Designing a nanobody against a Burkholderia surface-adhesin E family protein

A tryptophan on one of the target's strands is the most distinctive residue of this site, offering a broad ring for packing and an NH group for hydrogen bonding. The target is a surface-adhesin E family protein from an unclassified Burkholderia, possibly a single domain of it, and the binder is a nanobody. All structures and binding outcomes here are computed, not measured.

Target sequence: MKRLFAPVLVSMVLVGTAHSANWQELTRGDHVRLLVDLGSMKFDSAGFVRAWVKWEYDSPQTWTENIRYKTKVVQYNIDCRGGRFDNPAGYIYRSDGTVATSWDLPSPMKSIVPDSVADVVTTGLCAGSR

Starting nanobody: QVQLQESGGGLVQAGGSLRLSCAVSGSIFDIEILGWYRQAPGKQREFVASIAFFGATEYRDSVKGRFTISRDNAKNTVYLQMNSLKPEDTAVYYCNAKVENARGSFGIYDYWGQGTQVTVSS

In silico complex, binder last:
Amino acid sequence: MKRLFAPVLVSMVLVGTAHSANWQELTRGDHVRLLVDLGSMKFDSAGFVRAWVKWEYDSPQTWTENIRYKTKVVQYNIDCRGGRFDNPAGYIYRSDGTVATSWDLPSPMKSIVPDSVADVVTTGLCAGSR
Amino acid sequence: QVQLQESGGGLVQAGGSLRLSCAVSGSIFDIEILGWYRQAPGKQREFVASIAFFGATEYRDSVKGRFTISRDNAKNTVYLQMNSLKPEDTAVYYCNAKVENARGSFGIYDYWGQGTQVTVSS
């Protein structure tokens, strides 16, 4: 009599540590996706949220006369209770992954304009912090 | 919608100066790049200068050292100081705003003013 051993498929789901990046799509347009890194998102008891947001274009875009880029990554610092934000840091990448330009300094907090990119970002991230 | 209104154009002698202004108004203030372009008769529109919202500037090589772009964030206005003007600077100067907009189709949109004439006589 043949012993039929069913193979036990051991699916090792690595319930691992949180990765430093976990890009989730917030929205998309005709030629661009907007994503947020949930892995680096931070929030505090005062109702502030910090997150990195990425623009991912399907083809290179023109920044200025001689600079082409495909990816923009911007830090959002959001006062969810006050309805204001700033962009204290960011990077604009060429298609080859090199940095075309960057900044790392606070800017004045500004109001969230309805139907703006900031409105999309804050609506998504402030709902998650509640 | 973003609206752009240029001023400060005119007739000036070679070696002279002009200051262009562009007031940006409308419901959208999330402007990524403000800039100046120019178009001479029979030529394609060409880049002159730009300023990013974080203050980084870029210039066409032929205007470096003569032209200075600046912005007043409280007034949402961009300026072009044009010094040491030459006849080849004669053109219609256009203000441009690159705006990321989520209404309808998400994307980057260019908005243009109607232009202001700069004429440099020799």
């Amino acid at each position: 009599m043949k012993r039929l051993f069913a193979p036990v498929l051991v699916s090792m789901v690595l319930v691992g540590t949180a990765h430093s990046a976990n890009w989730q799509e917030l929205t998309r347009g005709d030629h661009v996706r907007l994503l947020v890194d949930l892995g680096s998102m931070k929030f505090d008891s005062a109702g502030f949220v910090r997150a990195w947001v990425k623009w991912e274009y399907d083809s290179p875009q023109t920044w200025t006369e001689n600079i082409r880029y495909k990816t923009k990554v911007v830090q959002y610092n959001i006062d969810c209770r006050g309805g204001r934000f700033d962009n204290p840091a960011g990077y604009i990448y060429r298609s080859d992954g090199t940095v075309a330009t960057s900044w790392d300094l606070p800017s004045p907090m500004k109001s969230i304009v309805p139907d703006s990119v900031a409105d999309v970002v804050t609506t998504g991230l402030c709902a998650g912090s509640r | 919608q973003v609206q752009l209104q240029e001023s400060g154009g005119g007739l000036v002698q070679a070696g002279g100066s002009l200051r262009l202004s562009c007031a940006v108004s409308g419901s959208i203030f999330d402007i990524e790049i403000l800039g100046w372009y120019r178009q001479a008769p029979g030529k394609q529109r060409e880049f002159v200068a730009s300023i990013a919202f974080f203050g980084a500037t870029e210039y066409r090589d032929s205007v470096k050292g003569r032209f200075t772009i600046s912005r007043d964030n409280a007034k949402n206005t961009v300026y072009l100081q044009m010094n040491s003007l030459k006849p080849e600077d004669t053109a219609v100067y256009y203000c441009n705003a690159k705006v990321e907009n989520a209404r309808g189709s998400f994307g980057i949109y260019d908005y243009w003013g109607q232009g202001t004439q700069v004429t440099v006589s020799s």

Numbering is sequential along each chain, with no antibody scheme. Edited residues always belong to the nanobody, and the residues they touch belong to the target. At the start, CDR1 and CDR2 meet the target's Trp63, CDR2 also covers Trp103, and CDR3 lays Phe106 against the stretch from Thr27 to Leu34.

The first mutant is I33Y in CDR1, where the isoleucine rests on Trp63. Predicted affinity rises, and this becomes the best design so far. Tyr33 keeps the Trp63 contact and also reaches Tyr69, packing against it and forming a hydrogen bond. The nanobody's Ser50 gains a hydrogen bond to Trp63 too. The longer, hydroxyl-tipped side chain probably helps by spanning both target rings.

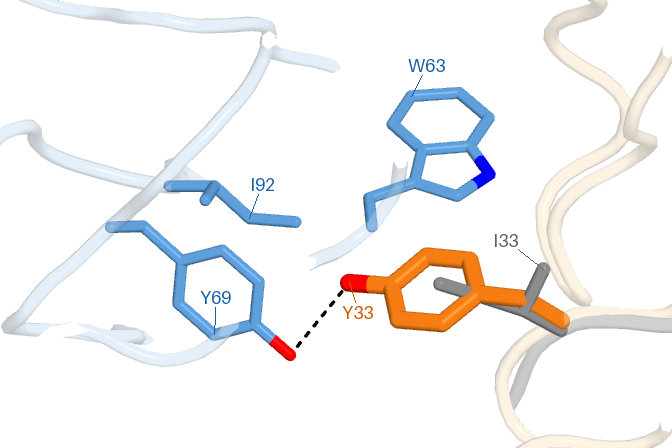
I33Y, with the old side chain in gray, the new one in orange, and target Trp63, Tyr69 and Ile92 in blue. The close-ups each come from a single predicted structure, whose polar contacts are dashed; only those that persist from model to model count as bonds in the text.

Next come A56L, E100M and A102K. Ala56 in CDR2 grazes Trp63. In CDR3, Glu100 forms a salt bridge with Lys72, hydrogen-bonds to Tyr57 and touches Val117, while Ala102 meets Val117 and Val120. The predicted effect is strongly negative. Leu56 reaches Thr101, Met100 lies on Trp55 and Val117, and Lys102 runs from Asp115 to Val117. This packing may be poor compensation for the glutamate's polar bonds and Tyr33's lost hold on Tyr69.

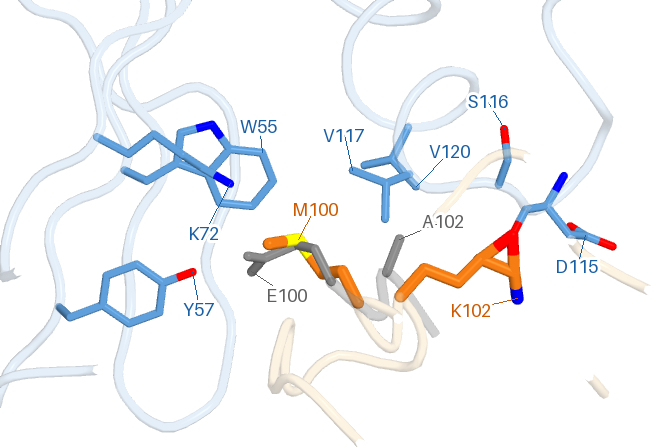
E100M and A102K near target Trp55, Tyr57, Lys72, Asp115 and Val117.

S27N and Y33T alter CDR1, where Ser27 just brushes Val113 and Tyr33 spans Trp63 and Tyr69. The pair is expected to reduce affinity. Asn27 has no lasting contact, and Thr33 touches only Trp63. As with isoleucine, the likely problem is a side chain too short to reach Tyr69.

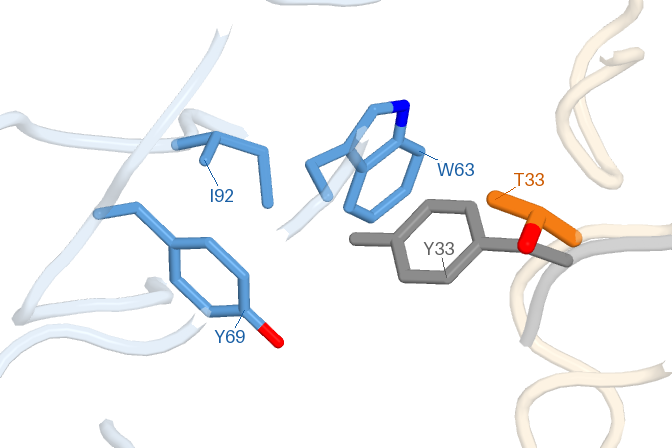
Y33T beside target Trp63, Tyr69 and Ile92.

Another mutant combines F54I, E58I and R103N. In CDR2, Phe54 lies against Ile92, Thr101 and Trp103, and Glu58 against Trp63, Thr64 and Ile67. Arg103 in CDR3 touches Asp115. Predicted affinity falls sharply. The complex cannot be modelled reliably, so there are no contacts to show which edit is responsible.

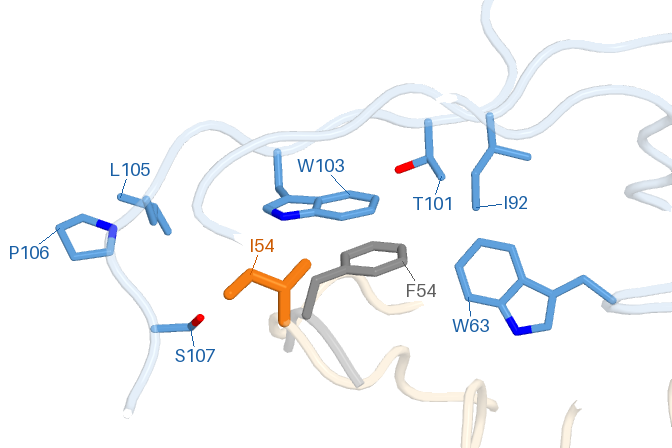
F54I among target Trp63, Ile92, Thr101 and Trp103.

I108M changes a CDR3 residue that only skims Tyr57, Gln61 and Tyr69. Predicted affinity is essentially unchanged, and Ile108 stays. Methionine makes similarly faint contact with Gln61 and Tyr69, which suggests that neither side chain contributes much.

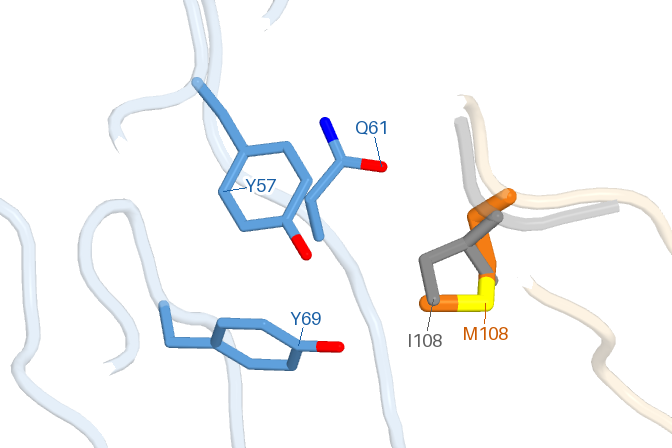
I108M near target Tyr57, Gln61 and Tyr69.

D30E and F106M come together. The nanobody's Asp30, in CDR1, touches Ser116, and Phe106 covers Thr27, Arg28, Gly29 and Val32. These edits are predicted to destabilize the complex greatly. Glu30 moves to Val113, while Met106 touches Thr27, Val32 and Leu34 but leaves Arg28 and Gly29. A flexible chain may cover this patch less well than a flat ring, though D30E could share the blame.

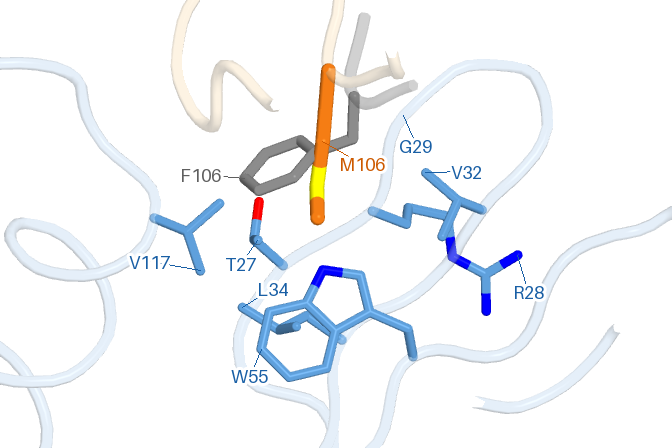
F106M against target Thr27, Arg28, Gly29, Val32 and Leu34.

The next mutant carries Y33F, F54R and S105Y. Tyr33 hydrogen-bonds to Tyr69, Phe54 sits on the patch around Trp103, and Ser105 in CDR3 hardly reaches the target's Asp30. The predicted effect is about neutral, and the edits are not kept. Phe33 loses the hydrogen bond but contacts Trp63, Tyr69 and Ile92, and Tyr105 leans on Asp30. Arg54 stays on Trp103, forms a salt bridge with Asp86, and hydrogen-bonds to Ser107 and the backbone of Asn87 and Leu105. It also lies near the like-charged Lys110, so gains and costs plausibly cancel.

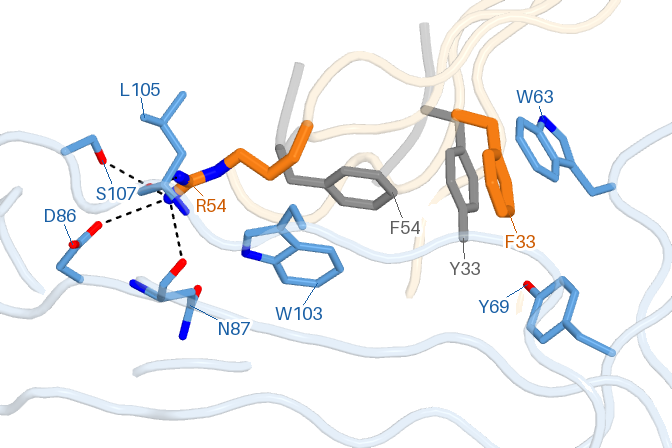
F54R and Y33F with target Trp63, Tyr69, Asp86, Trp103 and Ser107.

A52I and F53D replace CDR2 neighbours that rest on Trp63 and Trp103, respectively. Predicted affinity falls a long way. Ile52 still touches Trp63, but Asp53 trades Trp103 for a salt bridge with Lys110, and Tyr33 loses Tyr69. The charge pair may not repay the lost aromatic packing, and the added bulk at 52 may disturb the fit around Trp63.

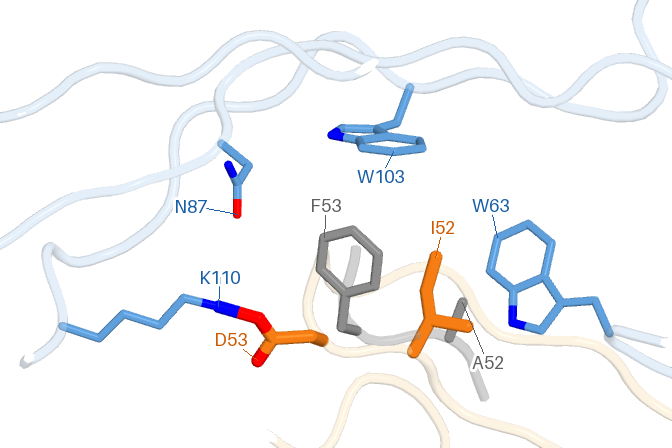
F53D and A52I with target Trp63, Asn87, Trp103 and Lys110.

F53Y, F106L and I108P change the ring on Trp103, the ring on the Thr27 patch and the lightly engaged Ile108. This mutant is expected to reduce affinity severely. No dependable binding arrangement emerges, leaving the cause open, although proline could reshape CDR3 and leucine offers less surface than phenylalanine.

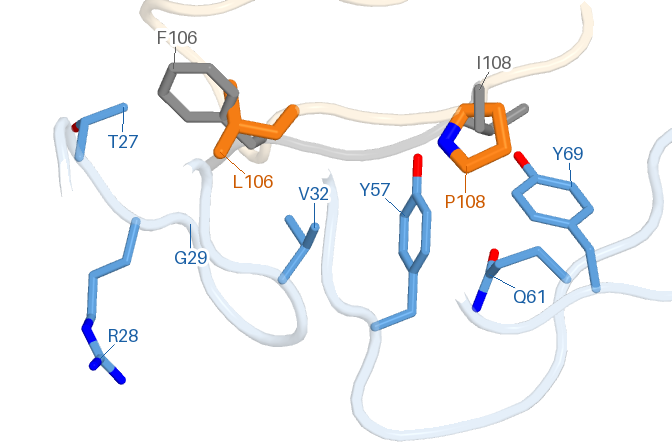
F106L and I108P with target Thr27, Arg28, Val32, Tyr57 and Tyr69.

F54L alone replaces the ring that meets Ile92, Thr101 and Trp103. The predicted effect is negative. Leu54 keeps Trp103 and picks up Trp63 but gives up Ile92 and Thr101, while Tyr33 slips off both its aromatic partners. Hydrophobicity alone seems insufficient here, and the ring's shape may help seat the neighbouring loop.

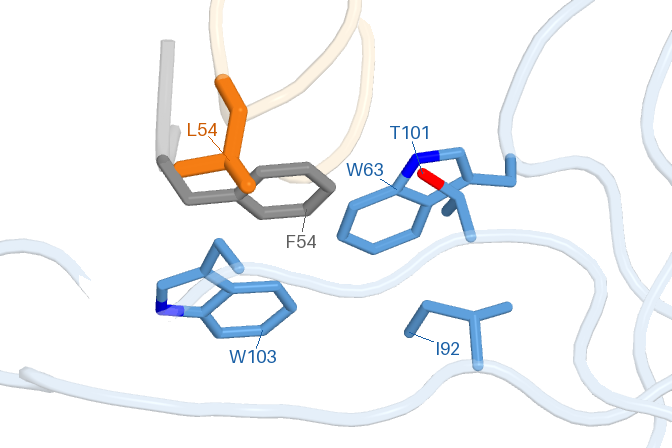
F54L beside target Trp63, Ile92, Thr101 and Trp103.

F54R, now on its own, removes the same ring from the same patch. It is predicted to destabilize the complex substantially, and the nanobody cannot be placed with confidence. Since arginine is tolerated alongside Y33F and S105Y, one or both of those edits apparently compensate for it.

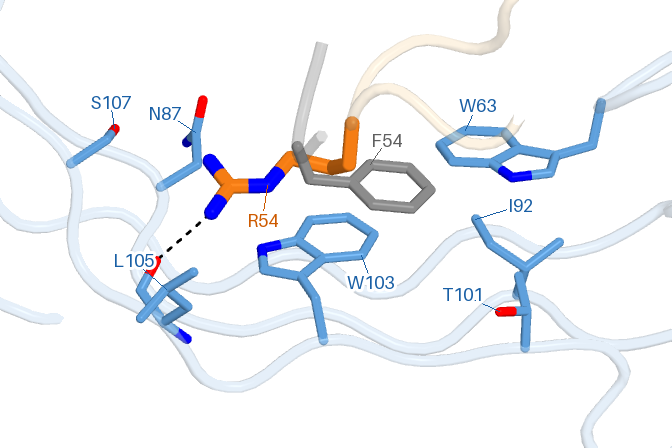
F54R near target Asn87, Ile92, Thr101 and Trp103.

E58D and R103K both preserve charge. Glu58 lies along Trp63, Thr64 and Ile67, and Arg103 touches Asp115. The pair is expected to enhance affinity, and joins Tyr33 in the best design so far. Asp58 keeps Thr64 and Ile67 and adds hydrogen bonds to Thr64 and Asn66, whereas Lys103 has no stable partner. The shorter acid probably places its carboxylate better, though neither edit is tested alone.

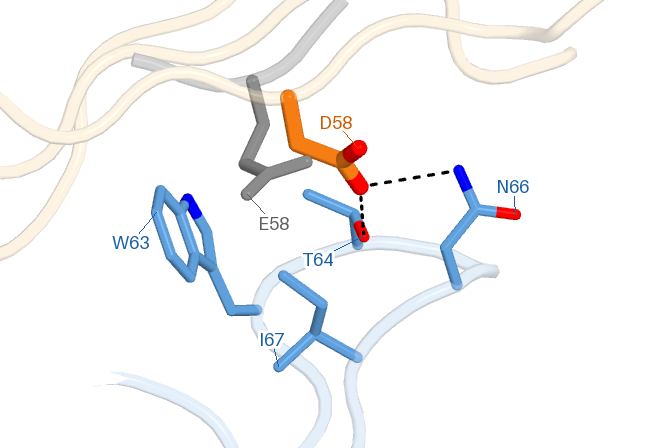
E58D with target Trp63, Thr64, Asn66 and Ile67.

E100G, A102M and F106V all lie in CDR3. At this point Glu100 engages Tyr57, Lys72 and Val117, Ala102 touches Ser116 and Val117, and Phe106 covers Thr27, Val32, Leu34 and Val120. Predicted affinity falls. Gly100 cannot form the salt bridge, Val106 shifts to His31, and Met102 moves onto Arg28, Val32 and Leu34. Methionine may partly fill the space the ring leaves, without making up for all that is lost.

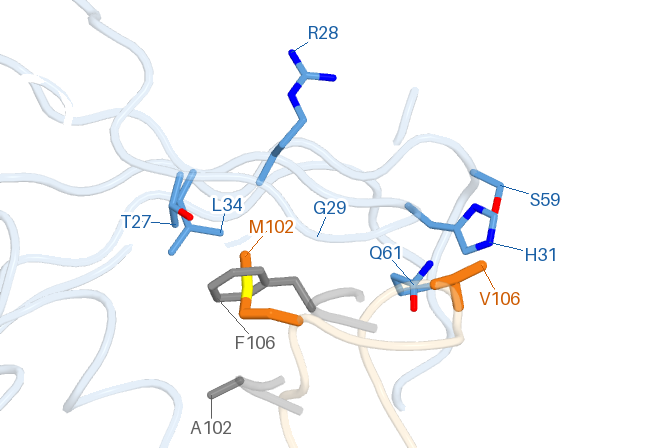
F106V and A102M near target Arg28, His31 and Leu34, with the old binder laid onto the new pose.

I28T in CDR1, with K103R and G107R in CDR3, changes residues that have no persistent target contact. The predicted effect is positive, and all three edits enter the best design so far. The restored Arg103 forms a salt bridge with Asp115, and Arg107 forms another with the target's Asp30 while resting on His31. Thr28 remains unengaged, so pairing with these acidic loop residues is the likeliest explanation.

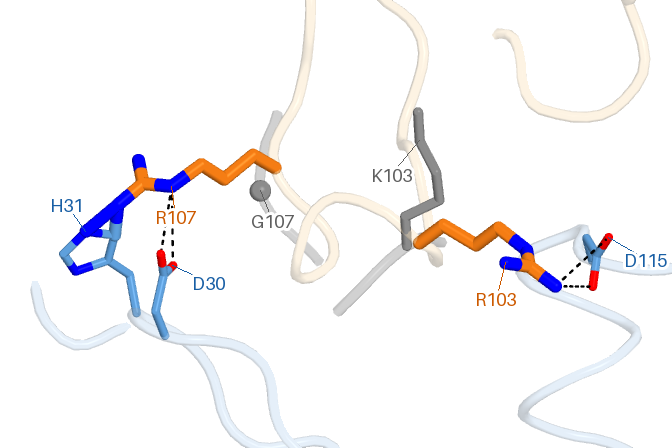
K103R and G107R with target Asp30, His31 and Asp115.

F29M, S50G and S105L involve one residue in each CDR. Phe29 lies on Val113 and Ser116, Ser50 hydrogen-bonds to Trp63, and Ser105 touches the target's Gly29 and Asp30. The combination is predicted to destabilize the complex. Met29 meets Lys110 and Val113, Gly50 scarcely reaches Trp63, and Leu105 adds a backbone hydrogen bond to Asp30. That gain is probably outweighed by losing the serine's bond and the contacts that the nanobody's Asp30 and Ala102 make with Val117.

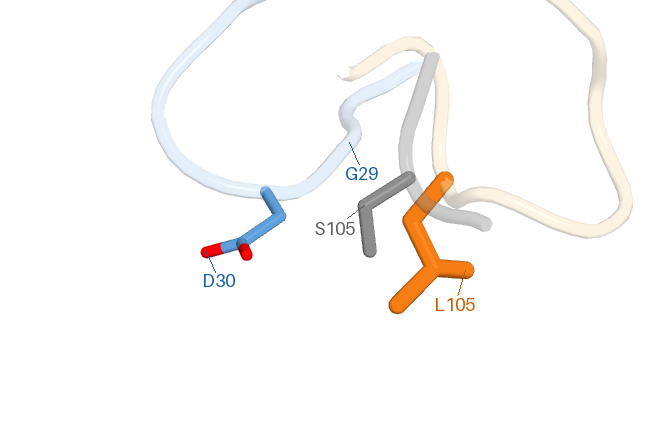
S105L beside target Gly29 and Asp30.

The best design overall carries I28T, I33Y, E58D and G107R, with position 103 back at its original arginine. Its predicted affinity is far above that of the starting nanobody, and its interface is modelled with confidence.

Final nanobody: QVQLQESGGGLVQAGGSLRLSCAVSGSTFDIEYLGWYRQAPGKQREFVASIAFFGATDYRDSVKGRFTISRDNAKNTVYLQMNSLKPEDTAVYYCNAKVENARGSFRIYDYWGQGTQVTVSS

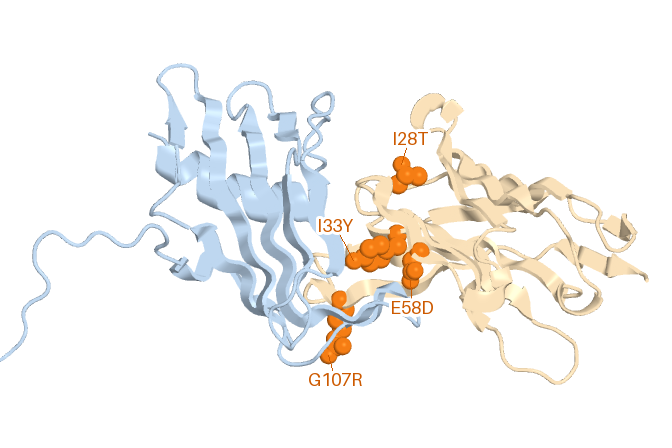
The whole final complex, with the target in pale blue, the nanobody in pale orange and the side chains that differ from the start as orange spheres.

For this target, the predictions favor aromatic packing supported by well-placed polar groups. Tyrosine at nanobody position 33 links the target's Trp63 and Tyr69, and phenylalanine at 54 covers Thr101 and Trp103. Single edits support both choices. Evidence from combined edits also favors phenylalanine at 53 and 106, and the small Ser50 and Ala52 against Trp63.

Around those contacts, the predictions favor the nanobody's Glu100 facing Lys72, Asp58 facing Thr64 and Asn66, and arginines at 103 and 107 facing the target's Asp115 and Asp30. They argue against swapping the interface rings for aliphatic or charged side chains, removing the acid at 100, or accepting a new contact at the cost of the packing on the target's tryptophans.